Q: What is the target?

A: It is a RelE/ParE family toxin from a type II toxin-antitoxin system of Pseudidiomarina, or possibly one domain of it.

Q: My binder is an antibody Fv, with each chain numbered sequentially.

Target: MTTIVNYSDSFISQLDAEFNYLRKKVGSRASSEWLAQIMKRFETKVKPFPLSCPRCDEAMVLGYDNYYEYIDAKSQCRVIYRFNEQVTALLFIRTRQDLRDQLFQLVLMSP

Starting antibody: VH: QVQLVQSGAEVKKPGASVKVSCKASGMTLSSSNIHWVRQAPGQGLEWMGYIALNNGNTKYNEKFKGKATMTSDTSASTAYMELSSLRSDDTAVYYCARSFIVMSELSYWGQGTTVTVSS VL: DIVMTQSPSTLSASVGDRVTITCKASQSINKKLAWYQQKPGKAPKLLIDDADDLDSGVPSRFSGSGSGTEFTLTISSLQPDDFATYFCQQYKSFPLTFGQGTKLEIK

This is the structural model for those sequences.
């Protein structure tokens, strides 16, 4: 079974911030390939088994049990995603600081 | 190696349509947007739009809405562009090119597909 | 739409020369500018992104500068392989737009 993976505006914004940080250190092409490999590993994990990652504790505190956390072992970056027939990648983060607040803004403030 | 390989040259009559393919290899598809760029004979480059290979979402240059239709087949790693109601001024080389999902400079290019529209 | 204007349209120079091509944007694009090289019958090739960030594998004689509305591509010591047409491209906003091109002819 292969599910569709969508990338939200919030994910893209955070990915862009990381890209701009990395490009100043290693150049644009190397940065895009590094981030693309993180996304590839994420998709390889969740497309066949979208429920295989741990549930996102911060979302469960807010009352949502369909949010998950993928941790990329090589980079230690994290993808917070929601699953409802499709995977939606919502956050791309390096730290958990303010994660509950970020989820609150995405979940409760979204129309 | 990252490659974009396009379908071969096409000769069409006015009023016909054409579908150009662009097969991507050696790249992570989920992070790739495939852009279409045209170059009329002796002219510069004109951006037509892009398609995200992972989910088929598109962005069109308003100039080409209704003329161009971009689709993809993710299982075949292939993007398509169909031009409808061809006219002689649609004669051009059509390139596909790849960008990373958060950037729009075009890092890899296909070899181009010449479309000639003549009576 | 953001209009990109290149100058000159044609440039003739000798091997070893320092050449500069300019690109002006009709509004600020910050540093969201790329430069491409295109040889006859070939697809464009990315040289520079982010106005001044040399793409991997591009010779160090190429450099870019600028921010806002005015940008330059410089070739410090022209080589025979540099005979081509050069395009700038903004990617600040859609639609993406290219300059009209600068044809570099080697005498």
């Amino acid at each position: 079974m292969t599910t569709i993976v969508n990338y939200s505006d919030s994910f893209i914004s955070q990915l862009d911030a990381e890209f701009n940080y990395l490009r100043k250190k290693v150049g644009s092409r190397a940065s895009s390939e590094w981030l693309a490999q993180i996304m590839k590993r994420f998709e390889t994990k969740v497309k066949p088994f979208p429920l295989s990652c741990p549930r996102c504790d911060e979302a469960m505190v807010l009352g949502y049990d369909n949010y998950y956390e993928y941790i990329d072992a090589k980079s230690q970056c994290r993808v917070i995603y929601r699953f409802n027939e499709q995977v939606t990648a919502l956050l791309f983060i390096r730290t958990r600081q303010d994660l509950r607040d970020q989820l609150f803004q995405l979940v409760l403030m979204s129309p | 190696q990252v490659q974009l390989v396009q379908s071969g040259a096409e000769v069409k009559k006015p009023g016909a349509s054409v579908k150009v393919s662009c097969k991507a290899s050696g790249m992570t598809l989920s992070s790739s947007n495939i852009h279409w760029v045209r170059q009329a004979p002796g002219q510069g480059l004109e951006w037509m739009g892009y398609i995200a290979l992972n989910n088929g979402n598109t962005k069109y240059n308003e100039k080409f809405k209704g003329k161009a239709t971009m689709t993809s087949d993710t299982s075949a790693s292939t993007a398509y562009m169909e031009l409808s109601s061809l006219r002689s001024d649609d004669t051009a080389v059509y390139y596909c090119a790849r960008s990373f999902i958060v950037m729009s400079e075009l890092s890899y290019w296909g070899q181009g597909t010449t479309v000639t529209v003549s009576s | 739409d953001i209009v990109m204007t290149q100058s000159p349209s044609t440039l003739s120079a000798s091997v070893g020369d320092r050449v500069t091509i300019t690109c002006k944007a009709s509004q600020s694009i910050n540093k969201k500018l790329a430069w491409y090289q295109q040889k006859p019958g070939k697809a464009p090739k990315l040289l520079i992104d982010d106005a001044d960030d040399l793409d991997s594998g591009v010779p160090s004689r190429f450099s870019g500068s600028g921010s806002g509305t005015e940008f330059t591509l410089t070739i410090s010591s022209l080589q025979p392989d540099d005979f081509a047409t050069y395009f700038c491209q903004q990617y600040k906003s859609f639609p993406l737009t290219f300059g009209q091109g600068t044809k570099l002819e080697i005498k």

What site does it face?

A: A mostly helical surface. It includes the target's hydrophobic I12, L15, F19, L35, A36 and M39, its basic R23, R29 and K40, and polar or acidic residues such as S28, S32 and E43. Antibody residues are marked heavy or light. All structures and binding outcomes here are computational estimates, and none has been measured. Each variant is compared with the template, the best design up to that point.

Q: Is heavy M103S likely to harm binding?

A: No, it is predicted to help, and this variant becomes the template. In CDR-H3, both the methionine and the serine rest against target F19, while heavy F100 loses contact with target M39. A small side chain may fit more easily here, though the contacts alone don't explain the gain.

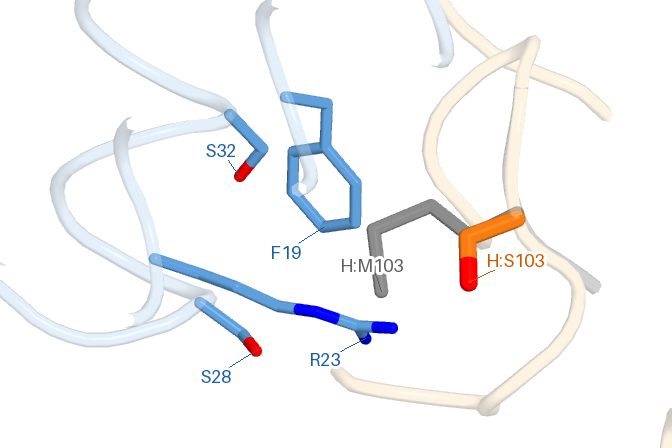
Heavy M103S beside target F19, R23, S28 and S32, with the old side chain gray, the new one orange and target residues blue. Dashes in these pictures mark polar contacts in a single prediction; some don't hold up in repeat predictions, and the text doesn't count them.

Q: If we make heavy L29F, do we lose affinity?

A: No, predicted affinity rises, and the edit joins the template. Neither leucine nor phenylalanine at this CDR-H1 position makes lasting contact with the target. The benefit may be indirect, perhaps from the larger ring supporting the loop's shape.

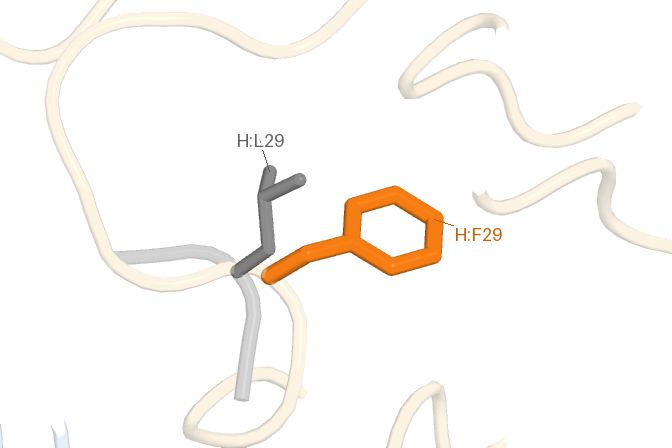
Heavy L29F, with no target residue close enough to be drawn.

Q: Can I order light D53N without worrying about losing binding?

A: Yes, binding is expected to hold steady, so the template is unchanged. The CDR-L2 aspartate hydrogen-bonds to the backbone of target S28, and asparagine also bonds to that residue. Heavy E105 gains a salt bridge with target R23. The negative charge at light 53 appears dispensable.

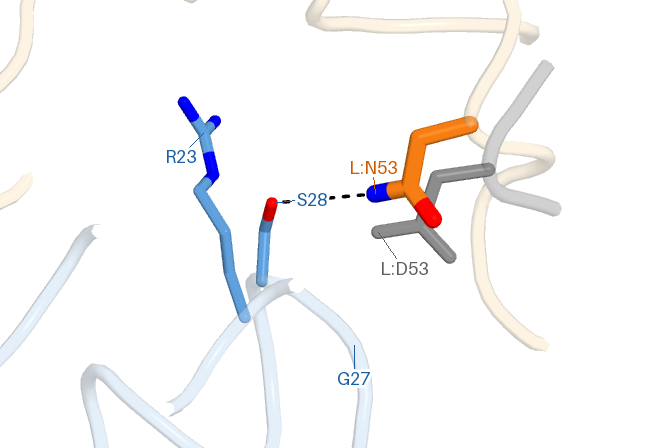
Light D53N beside target R23, G27 and S28.

Q: Is heavy F100Q likely to be harmful?

A: Yes, predicted binding is far worse. This CDR-H3 phenylalanine nestles among target L15, F19, S32, L35 and A36, a largely hydrophobic patch. With glutamine, the antibody cannot be placed reliably on the target, so its new contacts are unknown. A polar amide is presumably a poor replacement for the ring.

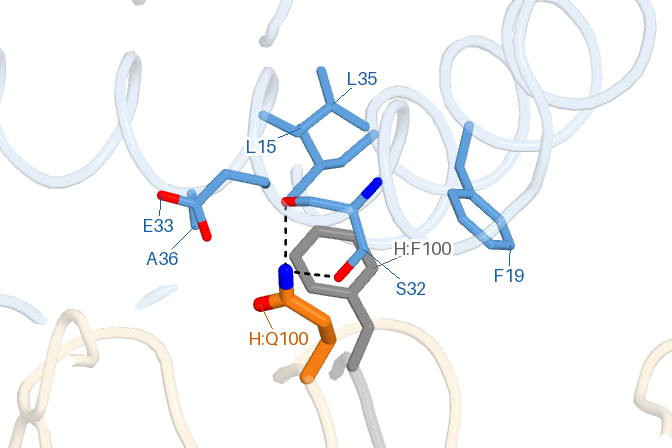
Heavy F100Q among target L15, F19, S32, E33, L35 and A36.

Q: Does light D53S cost us affinity?

A: No, modelled affinity is kept, and the template stays. Serine gives up the bond to the target S28 backbone and finds no stable partner, while light D50 loses its salt bridge with target R23. Neither contact seems essential in this setting.

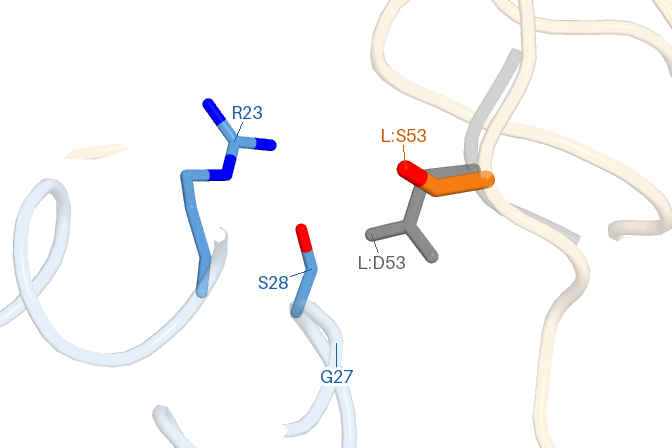
Light D53S near target R23, G27 and S28.

Q: Can I safely order light D49S together with light D53I?

A: No, binding is predicted to drop. At framework position light 49, serine retains the hydrogen bond to target S28. Light I53 trades the bond to that residue's backbone for packing against target R23 and K24. Heavy Y108 loses its hydrogen bond to target R29, although heavy T28, R98 and F100 gain contacts. Removing acidic side chains near target R23 may be the cost, but the pair doesn't show which edit is responsible.

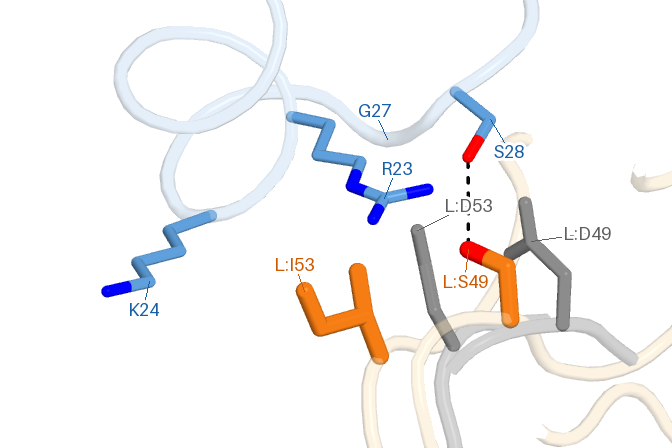
Light D49S and D53I with target R23, K24, G27 and S28.

Q: Is light D55A likely to hurt binding?

A: Yes, it is predicted to hurt. This CDR-L2 aspartate lies against target R29 and forms a salt bridge with it, whereas alanine hardly reaches it. With no other contact changing, the lost charge pairing is the probable cause.

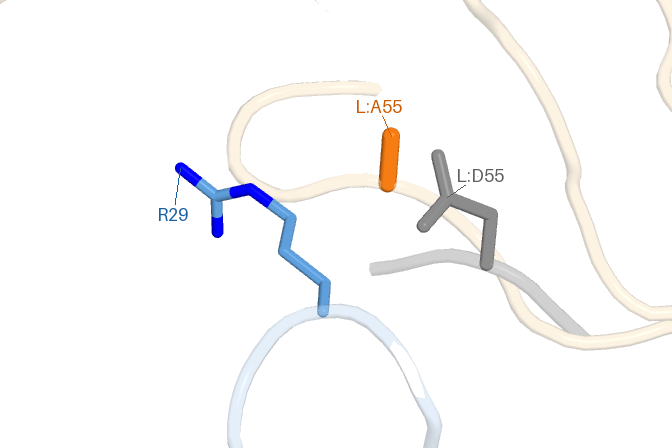
Light D55A beside target R29.

Q: If we make heavy V102H and heavy S107E, do we lose affinity?

A: Yes, computed affinity falls sharply. Both sit in CDR-H3. Heavy V102 contacts target L15, D16 and F19, but histidine misses L15, and heavy F100 and S103 both come away from target F19. Heavy E107 keeps the backbone hydrogen bond to target R29 and adds a bond to target S32. Heavy Y108 loses its bond to target E33, and new contacts from heavy T28 and N54 don't compensate. The bulkier, more polar histidine may disturb the loop's hydrophobic fit, though neither edit is tested alone.

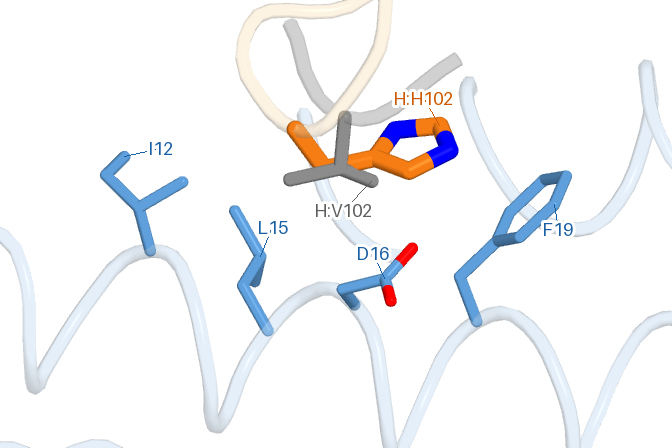
Heavy V102H with target I12, L15, D16 and F19.

Q: Can I order heavy T28S with heavy Y108R and count on keeping binding?

A: No, expect binding to weaken. In CDR-H1, heavy S28 preserves the threonine's contact with target K40 and adds a hydrogen bond to target E43. In CDR-H3, heavy Y108 leans on target R29 and hydrogen-bonds to it and to target E33, while arginine instead puts a positive charge near R29. Light D53 also loses its bond to target S28. Repulsion is a plausible explanation, but the two effects aren't separated.

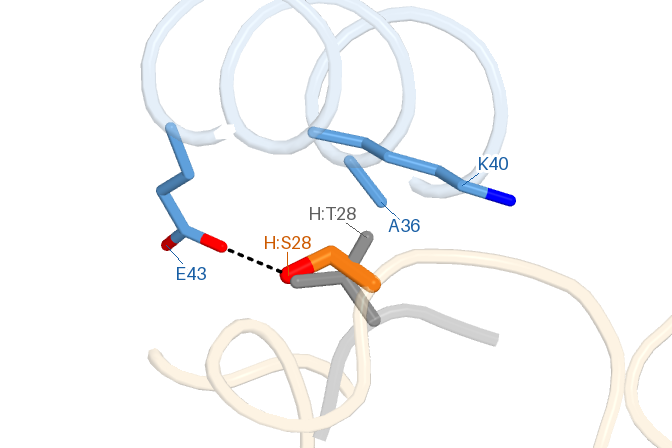
Heavy T28S near target A36, K40 and E43.

Q: Would heavy S107D be harmful?

A: No, it is predicted to be neutral, and the template keeps serine. The hydrogen bond to target R29 persists, as suits a bond made through the backbone. Heavy E105 gains a salt bridge with target R23, while heavy Y108 loses its bond to target E33.

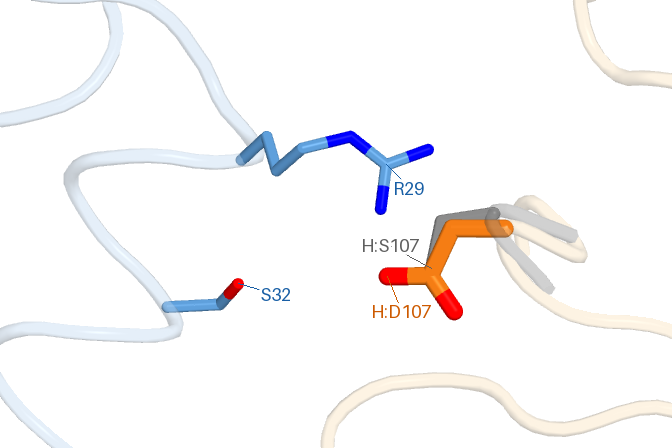
Heavy S107D beside target R29 and S32.

Q: If we combine heavy M27R and heavy E105Y, does affinity fall?

A: Yes, predicted affinity falls. Heavy M27 in CDR-H1 has no lasting target contact, and arginine only grazes target E33. At heavy 105 in CDR-H3, glutamate and tyrosine alike just brush target F19 and S28. Heavy Y108 and light D53 lose hydrogen bonds, while heavy N54, F100 and I101 gain contacts. These shifts give no clear cause, although tyrosine cannot form the salt bridge to target R23 that glutamate makes in some variants.

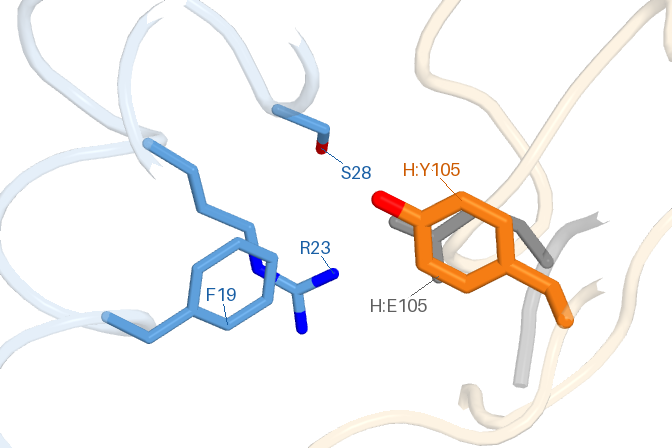
Heavy E105Y with target F19, R23 and S28.

Q: Is light D53Q safe to order?

A: Yes, computed binding stays about level, leaving the template as it is. Glutamine drops the bond to the target S28 backbone and only skims target R23. Like asparagine and serine, it suggests that this position doesn't need aspartate.

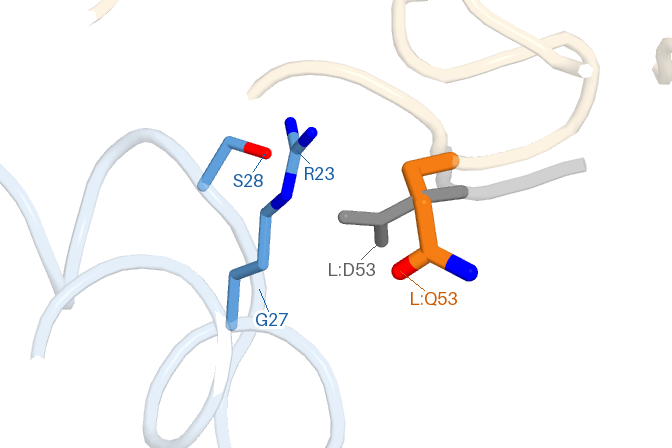
Light D53Q near target R23, G27 and S28.

Q: Is heavy S107T likely to damage binding?

A: No, the prediction is neutral, and the edit isn't carried forward. Threonine maintains the backbone hydrogen bond to target R29, and there seems to be room for its extra methyl group. Light D53 loses its bond to target S28 at no apparent cost.

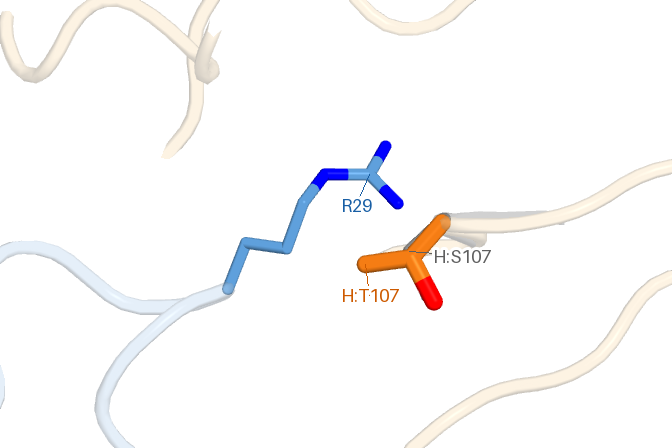
Heavy S107T beside target R29.

Q: Do we lose affinity with heavy S30T plus heavy S107L?

A: No, predicted affinity holds, and the template is unchanged. In CDR-H1, heavy T30 keeps the serine's hydrogen bond to target E43 but not its contact with target Y7. Heavy L107 keeps the backbone bond to target R29 and also lies against it. Elsewhere, heavy Y108 and light D53 lose hydrogen bonds, while heavy F100 and E105 gain contacts. The gains and losses may cancel.

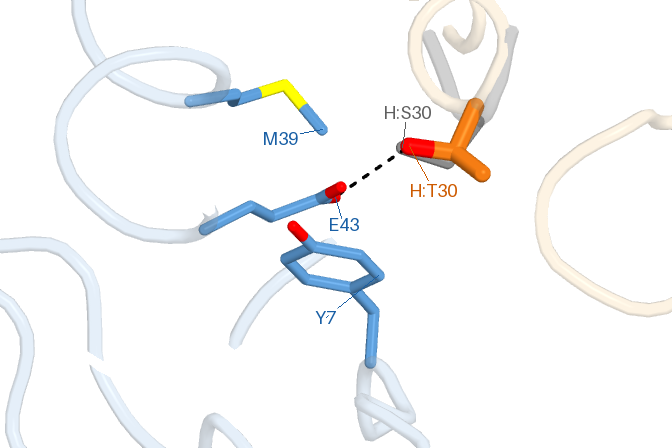
Heavy S30T with target Y7, M39 and E43.

Q: Can I order heavy F100L with light D49Y without worrying about binding?

A: No, binding is predicted to drop steeply. In the template, heavy F100 sits among target L15, F19, S32, L35 and A36, and light D49 hydrogen-bonds to target S28. The variant settles into no dependable position, so its contacts can't be read. Leucine may be too small to replace the ring, which fits the poor result with glutamine, but the bulky tyrosine at light 49 could also contribute.

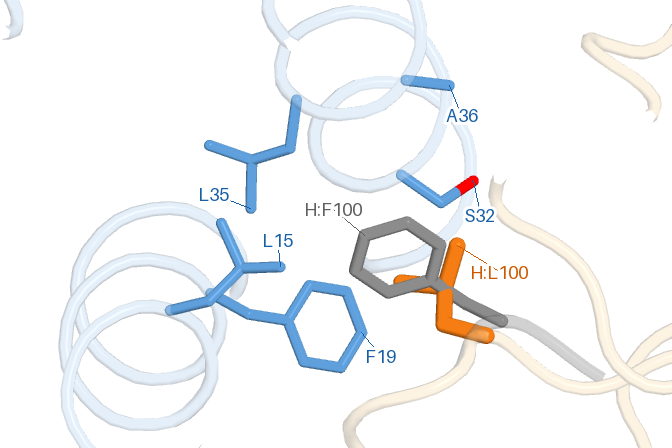
Heavy F100L among target L15, F19, S32, L35 and A36.

Q: Is heavy S31A with light D53I likely to harm binding?

A: No, binding is expected to improve, and both edits enter the template. In CDR-H1, heavy A31 touches target A36 and M39 as serine does, and a methyl group may suit those nonpolar neighbours better. Light I53 exchanges the bond to the target S28 backbone for packing against target R23 and G27, and heavy E105 gains a salt bridge with R23. Either edit could supply the gain. Light D53I also appears in the poorer variant with light D49S, which casts suspicion on D49S without proving it harmful.

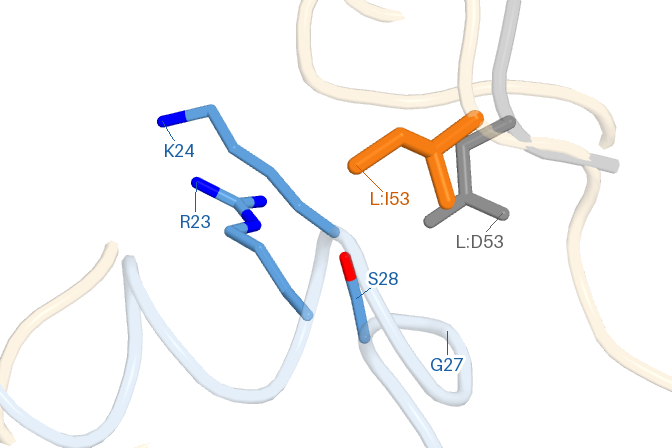
Light D53I with target R23, K24, G27 and S28.

Q: Which design comes out best overall?

A: The one carrying heavy L29F, S31A and M103S with light D53I. It is predicted to bind far better than the starting antibody, and its interface is modelled with confidence.

Final antibody: VH: QVQLVQSGAEVKKPGASVKVSCKASGMTFSASNIHWVRQAPGQGLEWMGYIALNNGNTKYNEKFKGKATMTSDTSASTAYMELSSLRSDDTAVYYCARSFIVSSELSYWGQGTTVTVSS VL: DIVMTQSPSTLSASVGDRVTITCKASQSINKKLAWYQQKPGKAPKLLIDDADILDSGVPSRFSGSGSGTEFTLTISSLQPDDFATYFCQQYKSFPLTFGQGTKLEIK

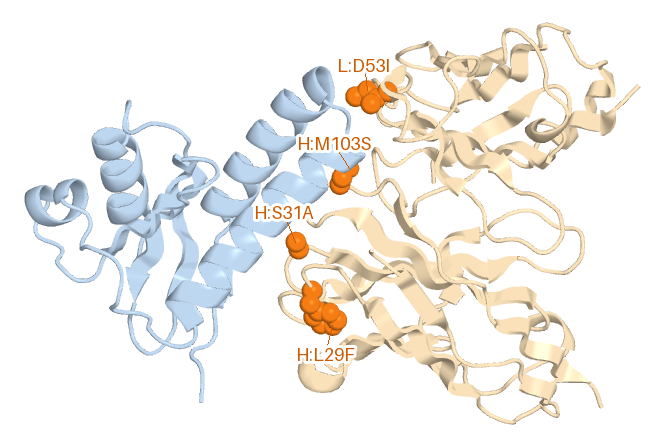
The whole final complex, with the target pale blue, the antibody pale orange and the side chains that differ from the start as orange spheres.

Q: What does this target want from a binder?

A: The predictions favor a hydrophobic CDR-H3 core, with the aromatic ring of heavy F100 and the aliphatic I101 and V102 covering target I12, L15, F19 and L35. They favor a small serine at heavy 103, phenylalanine at heavy 29, and the pair of alanine at heavy 31 and isoleucine at light 53.

Around that core, they favor acids facing the target's arginines: light D55 for R29, and light D49, light D50 and heavy E105 for R23, with the clearest evidence for D55. Heavy Y108 also holds target R29, while heavy 107 bonds through its backbone and accepts several side chains.

The changes to avoid are replacing the heavy F100 ring and removing the light D55 charge. Histidine at heavy 102, tyrosine at heavy 105, arginine at heavy 108 and replacements for light D49 also look unfavorable, though each is seen only alongside another edit.